The surface covered by this binder ran from a pair of lysine-bearing helices across a neighbouring loop, and it mixed charged, polar and nonpolar side chains. It belonged to a cytochrome c domain-containing protein from Aureispira, and the sequence used may be just one domain of that protein.

The target sequence: MNQTIRWVLLPAFLCLISCTSETTVADTPQPTAKVTSSIESKEGKKLFLQHCASCHNMNMVDDMTGPALYKVTERWSNKEDLIHFIQNPQELINNNHERAVKIAALWPSEMTAFPQLDSVAIEAILAFVDEKGAKNK

The starting design, a 77-residue minibinder: PTFKERVAARLKDEGGYTDALFYLEWNDDPNEPVYYITAVKDGLKWLFVAYPDGNDVRIVYIGLASEKMIKKIEAAN

On the target, the helices supplied K45, L49, K132 and K135, and the loop supplied S54, N57, M58, N59, D62 and M64. The binder faced them with four strands, a loop and its second helix. A script chose the replacements, making each variant from the best design so far, which we will call the working design. All structures and binding effects here were computed, and only experiments could confirm them.

## Variant 1: W26D and V34Q

The binder's first two strands received W26D and V34Q, and the variant came out far behind in the prediction. W26 had lain against the target's K45, F48, L49, M58, F128 and K132 and hydrogen-bonded to the M58 backbone, while V34 had touched the target's L49 and M58. With polar side chains at both positions, the binder could not be placed reliably. Lost nonpolar contact was a plausible cause, though neither replacement could be singled out.

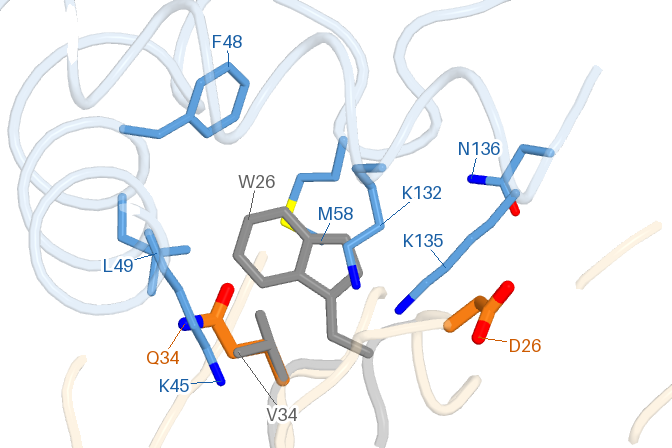
W26D and V34Q are laid onto the earlier pose near the target's K45, L49, M58 and K132, with old side chains gray, new ones orange and target residues blue. Here and below, any dashes link polar atoms that lie close in one sampled model; some don't hold up in repeat predictions, and the text doesn't count them.

## Variant 2: E25I and Y51M

Pairing E25I in strand 1 with Y51M in strand 3 was predicted to weaken binding severely. The glutamate had rested against the target's M58, and the tyrosine against its L49. Both new side chains were hydrophobic, yet no dependable binding arrangement emerged. Perhaps shape or a polar group mattered at one of these positions.

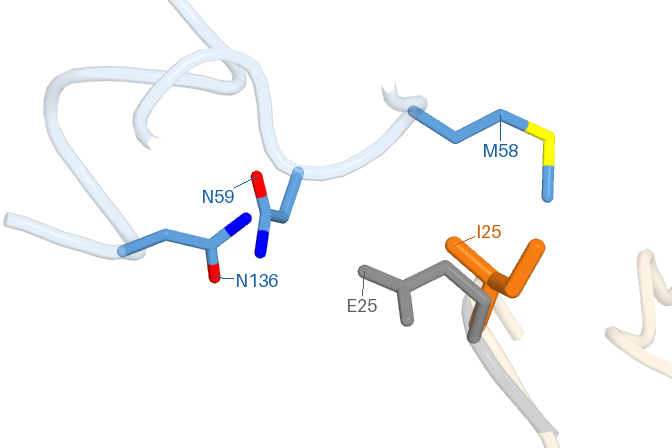
E25I is overlaid on the earlier pose beside the target's M58, N59 and N136.

## Variant 3: D28E and V49L

D28E in a binder loop, together with V49L in strand 3, was predicted to improve binding. The longer acid at 28 traded a salt bridge with the target's K132 for one with K135, and the binder's E25 now engaged K132 through a salt bridge, packing and a backbone hydrogen bond. Leucine at 49 reached the target's L49 as well as M58, which valine had already touched.

The binder's W26 lost its contacts with the target's F48, L49 and M58 backbone. Better charge pairing or fuller nonpolar contact may have outweighed that, and both replacements entered the working design.

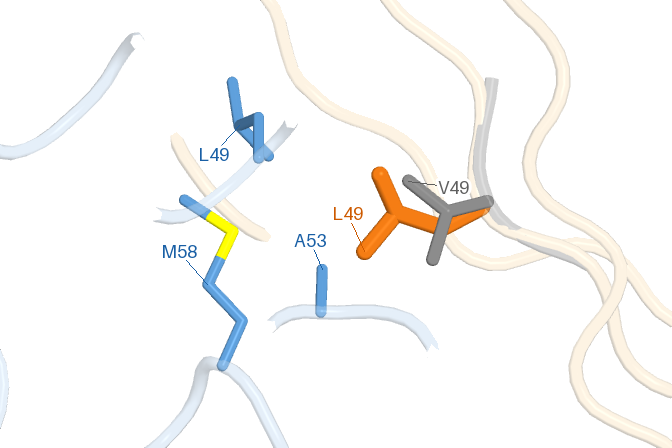
V49L is shown with the target's L49, A53 and M58.

## Variant 4: T38M

T38M, in strand 2, gave a poorer predicted binder. Neither threonine nor methionine made steady contact with the target, so any effect was probably indirect. The binder's E25 lost its packing and backbone hydrogen bond with the target's K132, and the binder's L49 parted from the target's L49. The working design kept its threonine.

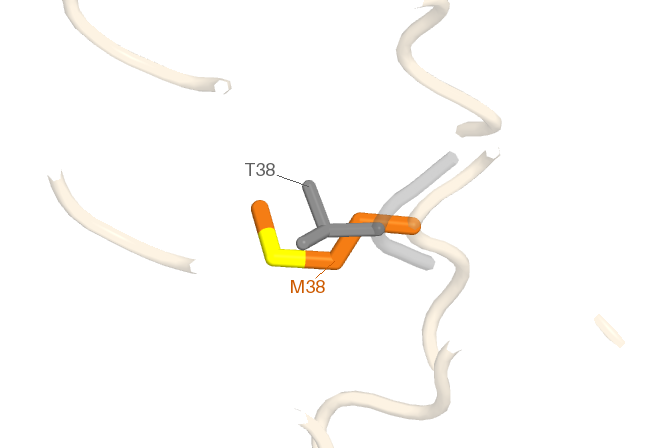
T38M is shown with no target residue close enough to be drawn.

## Variant 5: Y36S and D53H

With Y36S in strand 2 and D53H in strand 3, the design was far inferior by the score. Y36 had covered the target's M58 and hydrogen-bonded to its backbone, whereas the short serine made no lasting contact. The binder's E25 also lost its salt bridge to the target's K132. Position 53 stayed off the interface, making the missing tyrosine the likelier, though unproven, cause.

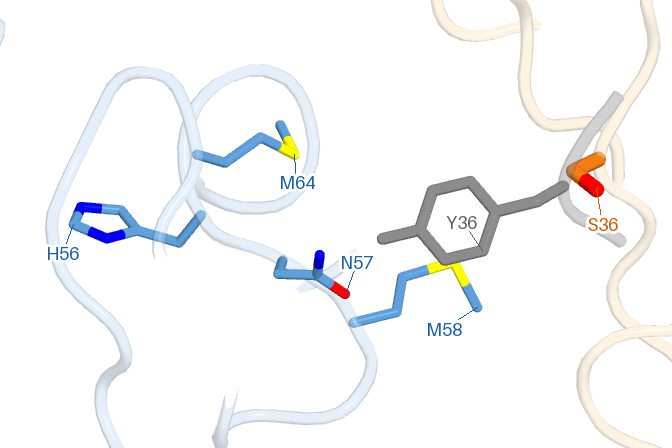
Y36S is shown near the target's H56, N57, M58 and M64.

## Variant 6: I62G

The single replacement I62G in strand 4 was predicted to impair binding greatly. Isoleucine had sat against the target's M64, while glycine only grazed its S54 and T65. The binder's L47 picked up M64, but backbone hydrogen bonds to the target's K45 and K132 disappeared. Removing a branched side chain probably cost both nonpolar contact and strand stiffness.

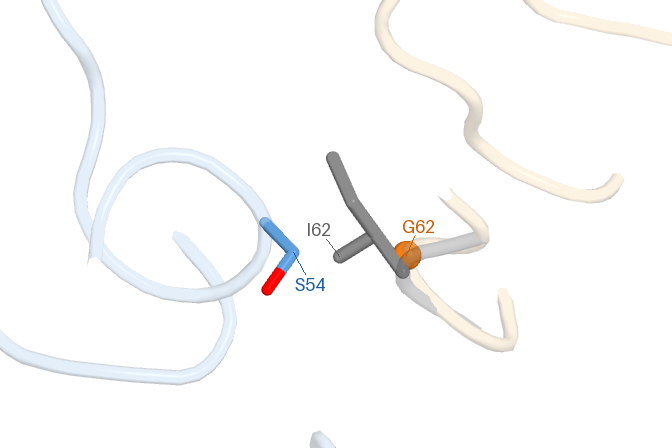
I62G is shown beside the target's S54, with the old binder laid onto the new pose.

## Variant 7: Y51F

Y51F removed just a hydroxyl from strand 3, and the variant fell far behind in the prediction. The ring still met the target's L49, although the binder's L49 no longer did. The tyrosine had shown no hydrogen bond to the target, so the contacts did not explain a drop this large.

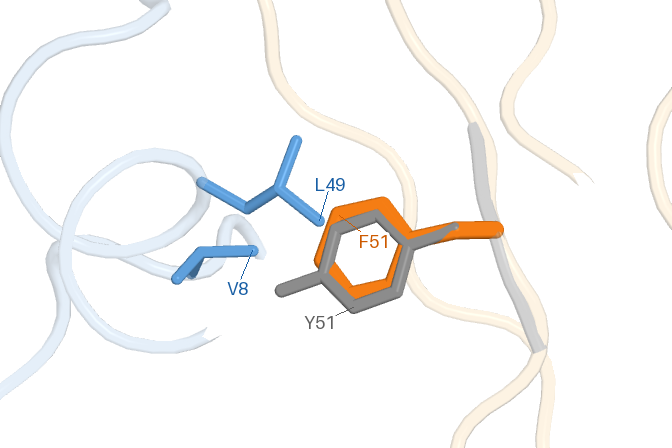
Y51F appears with the target's V8 and L49, with the old binder laid onto the new pose.

## Variant 8: T2S and N27D

Two loop replacements, T2S and N27D, produced a better predicted binder. Neither position held steady contact with the target before or after. Elsewhere, the binder's I62 gained contact with the target's S54, and its L49 lost contact with the target's L49. Extra negative charge near the target's lysines might have helped, but the contacts offered no clear explanation. Both replacements were carried forward.

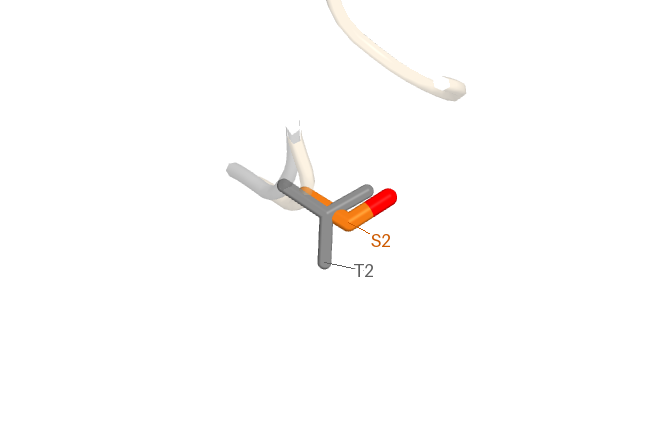
T2S is shown with no target residue near enough to draw.

## Variant 9: K72E

Reversing a charge in helix 2 with K72E left predicted binding essentially unchanged. The lysine had only brushed the target's N59, and the glutamate sat near the like charge of the target's D62. At this edge of the interface, water may have screened the repulsion. The working design retained K72.

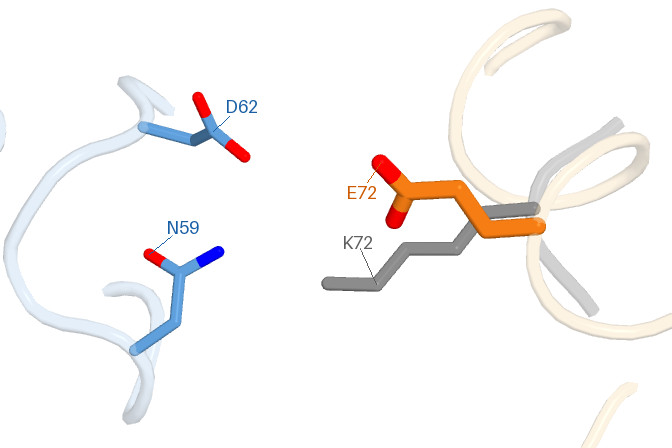
K72E is shown with the target's N59 and D62.

## Variant 10: Y36F and V60A

Y36F came with V60A in strand 4, and together they were predicted to weaken binding sharply. Lacking the hydroxyl, F36 lost the hydrogen bond to the target's M58 backbone and only skimmed N57 and M58. Alanine gave up the contact that valine had made with the target's S54. Either loss could have loosened the hold on the target's loop.

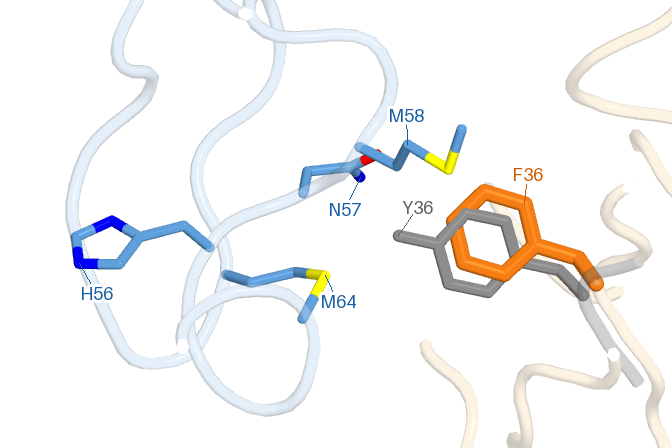
Y36F is shown among the target's H56, N57, M58 and M64.

## Variant 11: E25K and E32Y

The variant carrying E25K and the loop replacement E32Y was a much poorer predicted binder. E25 had touched the target's M58 and N59 and formed a salt bridge and a backbone hydrogen bond with K132, while E32 had hydrogen-bonded through its backbone to the target's K45. The new placement was too uncertain to interpret. Removing two acids and adding a lysine probably suited this positively charged patch badly.

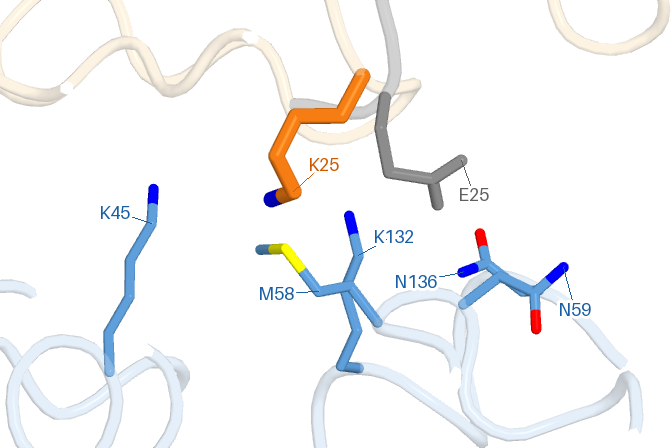
E25K is shown with the target's K45, M58, N59, K132 and N136.

## Variant 12: W26R and E28W

W26R and E28W together were predicted to impair binding heavily. Arginine gave up the tryptophan's packing against the target's K45, M58, F128 and K132, making only a backbone hydrogen bond to K132. The new W28 spread over the target's F128, E131, K132 and K135 but could not keep the salt bridge to K135. Although the binder's D27 paired with the target's K45, the shift toward positive charge again seemed unsuitable.

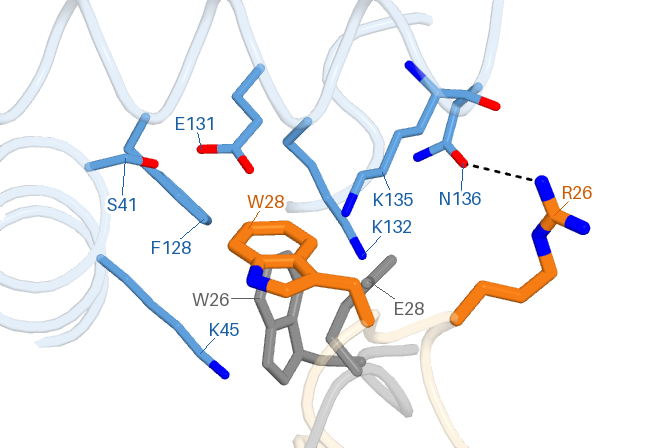
W26R and E28W are shown with target residues including K45, F128, E131, K132 and K135.

## Variant 13: E32D

Shortening a loop acid with E32D made no real difference by the score. Aspartate kept the backbone hydrogen bond to the target's K45 and added a salt bridge with it. An exposed charge pair may gain little over the same charges in water. E32 stayed in the working design.

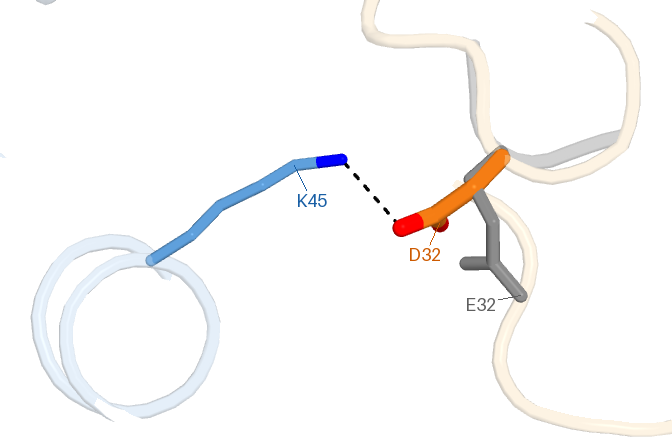
E32D is shown beside the target's K45.

## Variant 14: E25D and L49Q

Combining E25D with L49Q put the binder far behind in the prediction. E25 had spanned the target's M58, N59 and K132, and the binder's L49 had leaned on M58. No trustworthy model of the complex resulted. Aspartate may have been too short despite keeping the charge, or glutamine too polar beside the methionine.

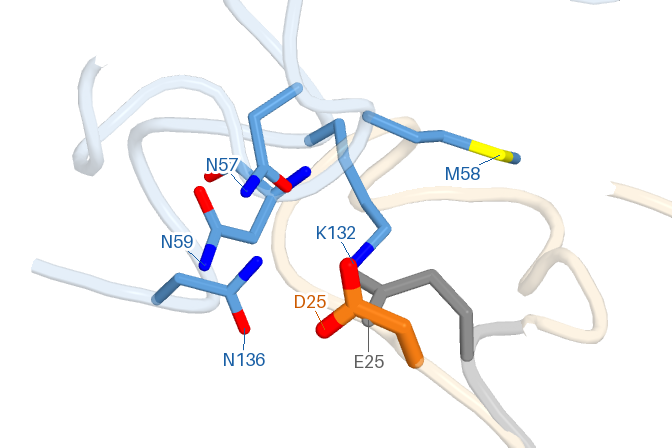
E25D is laid onto the earlier pose near the target's N57, M58, N59 and K132.

## Variant 15: K68H

K68H, in helix 2, was inferior by the score. Lysine had formed a salt bridge with the target's D62, whereas histidine lay against that aspartate and hydrogen-bonded to it. The binder's I62 also lost touch with the target's S54. Histidine is mostly uncharged at neutral pH, so the result suggested that a full positive charge was useful here.

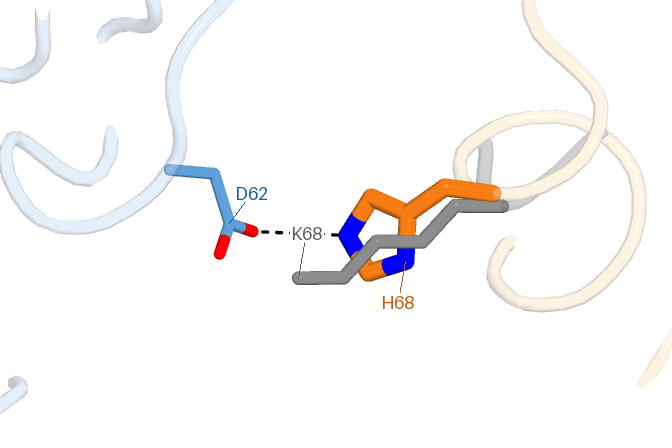
K68H is shown with the target's D62.

## Variant 16: Y36N and Y51F

Replacing two tyrosines, through Y36N and Y51F, was predicted to weaken binding by a wide margin. Asparagine kept neither the packing against the target's M58 nor the bond to its backbone, while F51 still touched the target's L49. The binder shifted, bringing its W26 against the target's E131 and K135. Y51F had already fared very poorly alone, so the share due to Y36N was unclear.

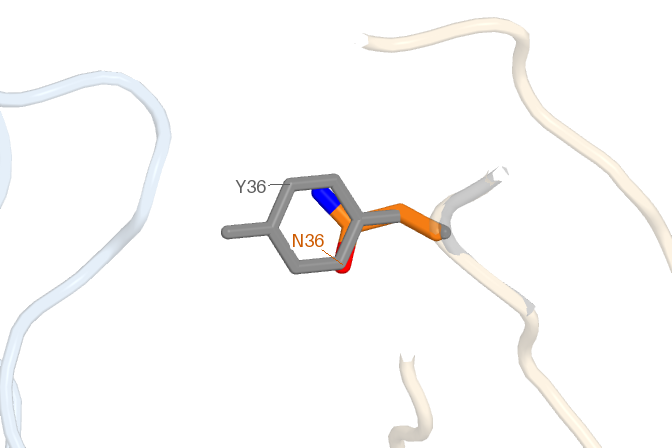
Y36N is shown with the old binder laid onto the new pose and no target residue in drawing range.

## Variant 17: W26D

W26D, this time alone, was predicted to strengthen binding. Tryptophan had rested against the target's K45, M58, F128 and K132. Aspartate gave up most of that packing, but still touched M58 and formed salt bridges with both K45 and K132. A small acid apparently suited the space between these lysines better than a large ring, and it joined the working design.

This cast suspicion on V34Q in the first variant, although other replacements had changed the background since then.

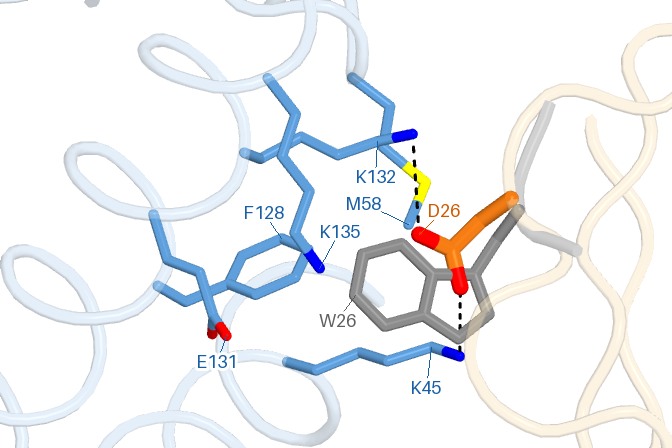
W26D is shown with target residues including K45, M58, F128 and K132.

## Variant 18: V34L and Y36L

Two leucines in strand 2, V34L and Y36L, made a far poorer predicted binder. L34 preserved valine's contacts with the target's L49 and M58, but L36 lost the tyrosine's hold on M58. The binder's E25 and D26 also slipped off M58, and its E28 approached the like charge of the target's E131. A new salt bridge from the binder's D29 to the target's K42 apparently could not compensate.

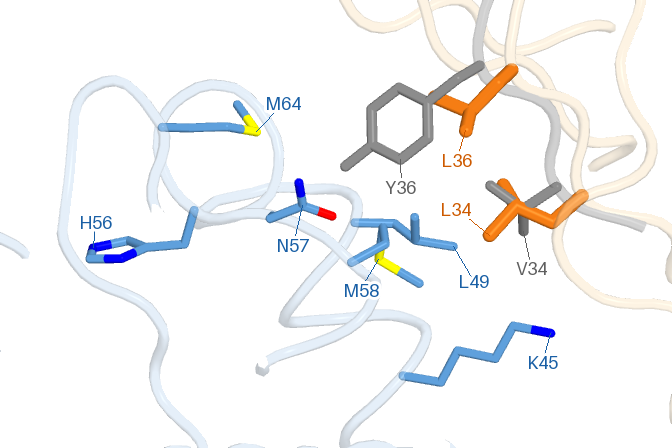
V34L and Y36L are shown with target residues including L49, N57, M58 and M64.

## Variant 19: L49R and Y61F

L49R, accompanied by Y61F in strand 4, was predicted to impair binding severely. The binder's leucine had nestled against the target's L49 and M58, whereas Y61 had made only glancing contact with the target's S54. The variant's position on the target remained unresolved. A charge forced into a nonpolar patch was the more plausible cause, though the pair was not separated.

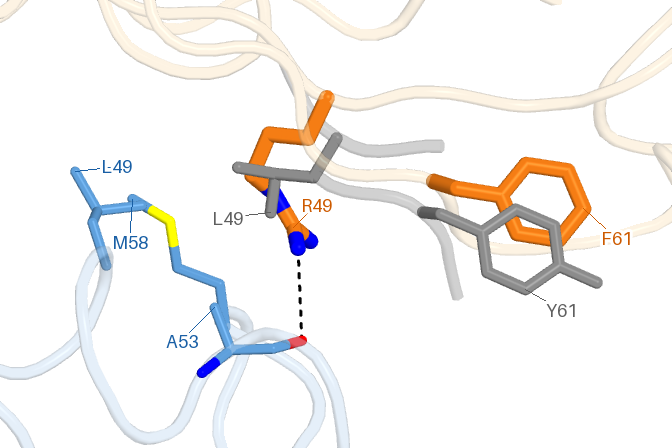
L49R and Y61F are shown with the target's L49, A53 and M58.

## The design and its target

The best design overall was variant 17, which carried T2S, W26D, N27D, D28E and V49L. It came out far ahead of the start in the prediction, with a confidently modelled interface.

Its sequence: PSFKERVAARLKDEGGYTDALFYLEDDEDPNEPVYYITAVKDGLKWLFLAYPDGNDVRIVYIGLASEKMIKKIEAAN

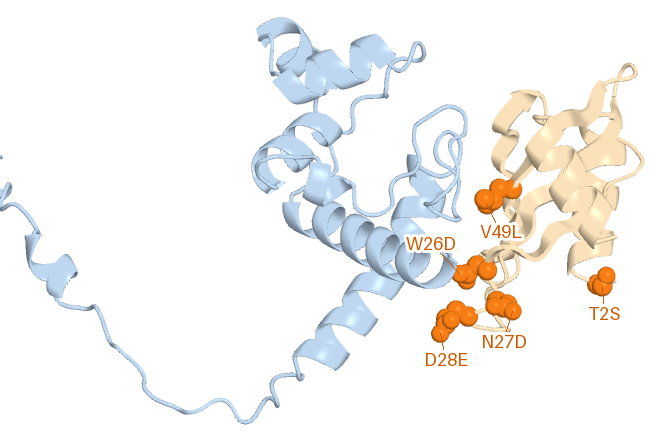
The whole final complex is shown with the target pale blue, the binder pale orange and side chains that differ from the start as orange spheres.

The predictions favored acids opposite the target's lysines: the binder's E25 against K132, D26 between K45 and K132, and E28 against K135. Either acid served at binder position 32, whose backbone bonded to the target's K45. Across the interface, lysine was preferred to histidine at binder position 68, facing the target's D62.

Between these charged regions, the predictions favored nonpolar cover of the target's L49 and M58 by the binder's V34 and L49, with tyrosines at 36 and 51. Y36 offered both a ring and a hydrogen bond to the target's M58 backbone, and every variant without it fared far worse, though each carried a second replacement. The binder's V60 and I62 completed the surface against the target's S54 and M64.

The changes to avoid, by these predictions, were stripping the side chain from binder position 62 and removing the hydroxyl at 51. Paired replacements also argued, less directly, against positive charge at 25 or 26, polar side chains at 34 or 49, and smaller side chains at 25, 36 or 60.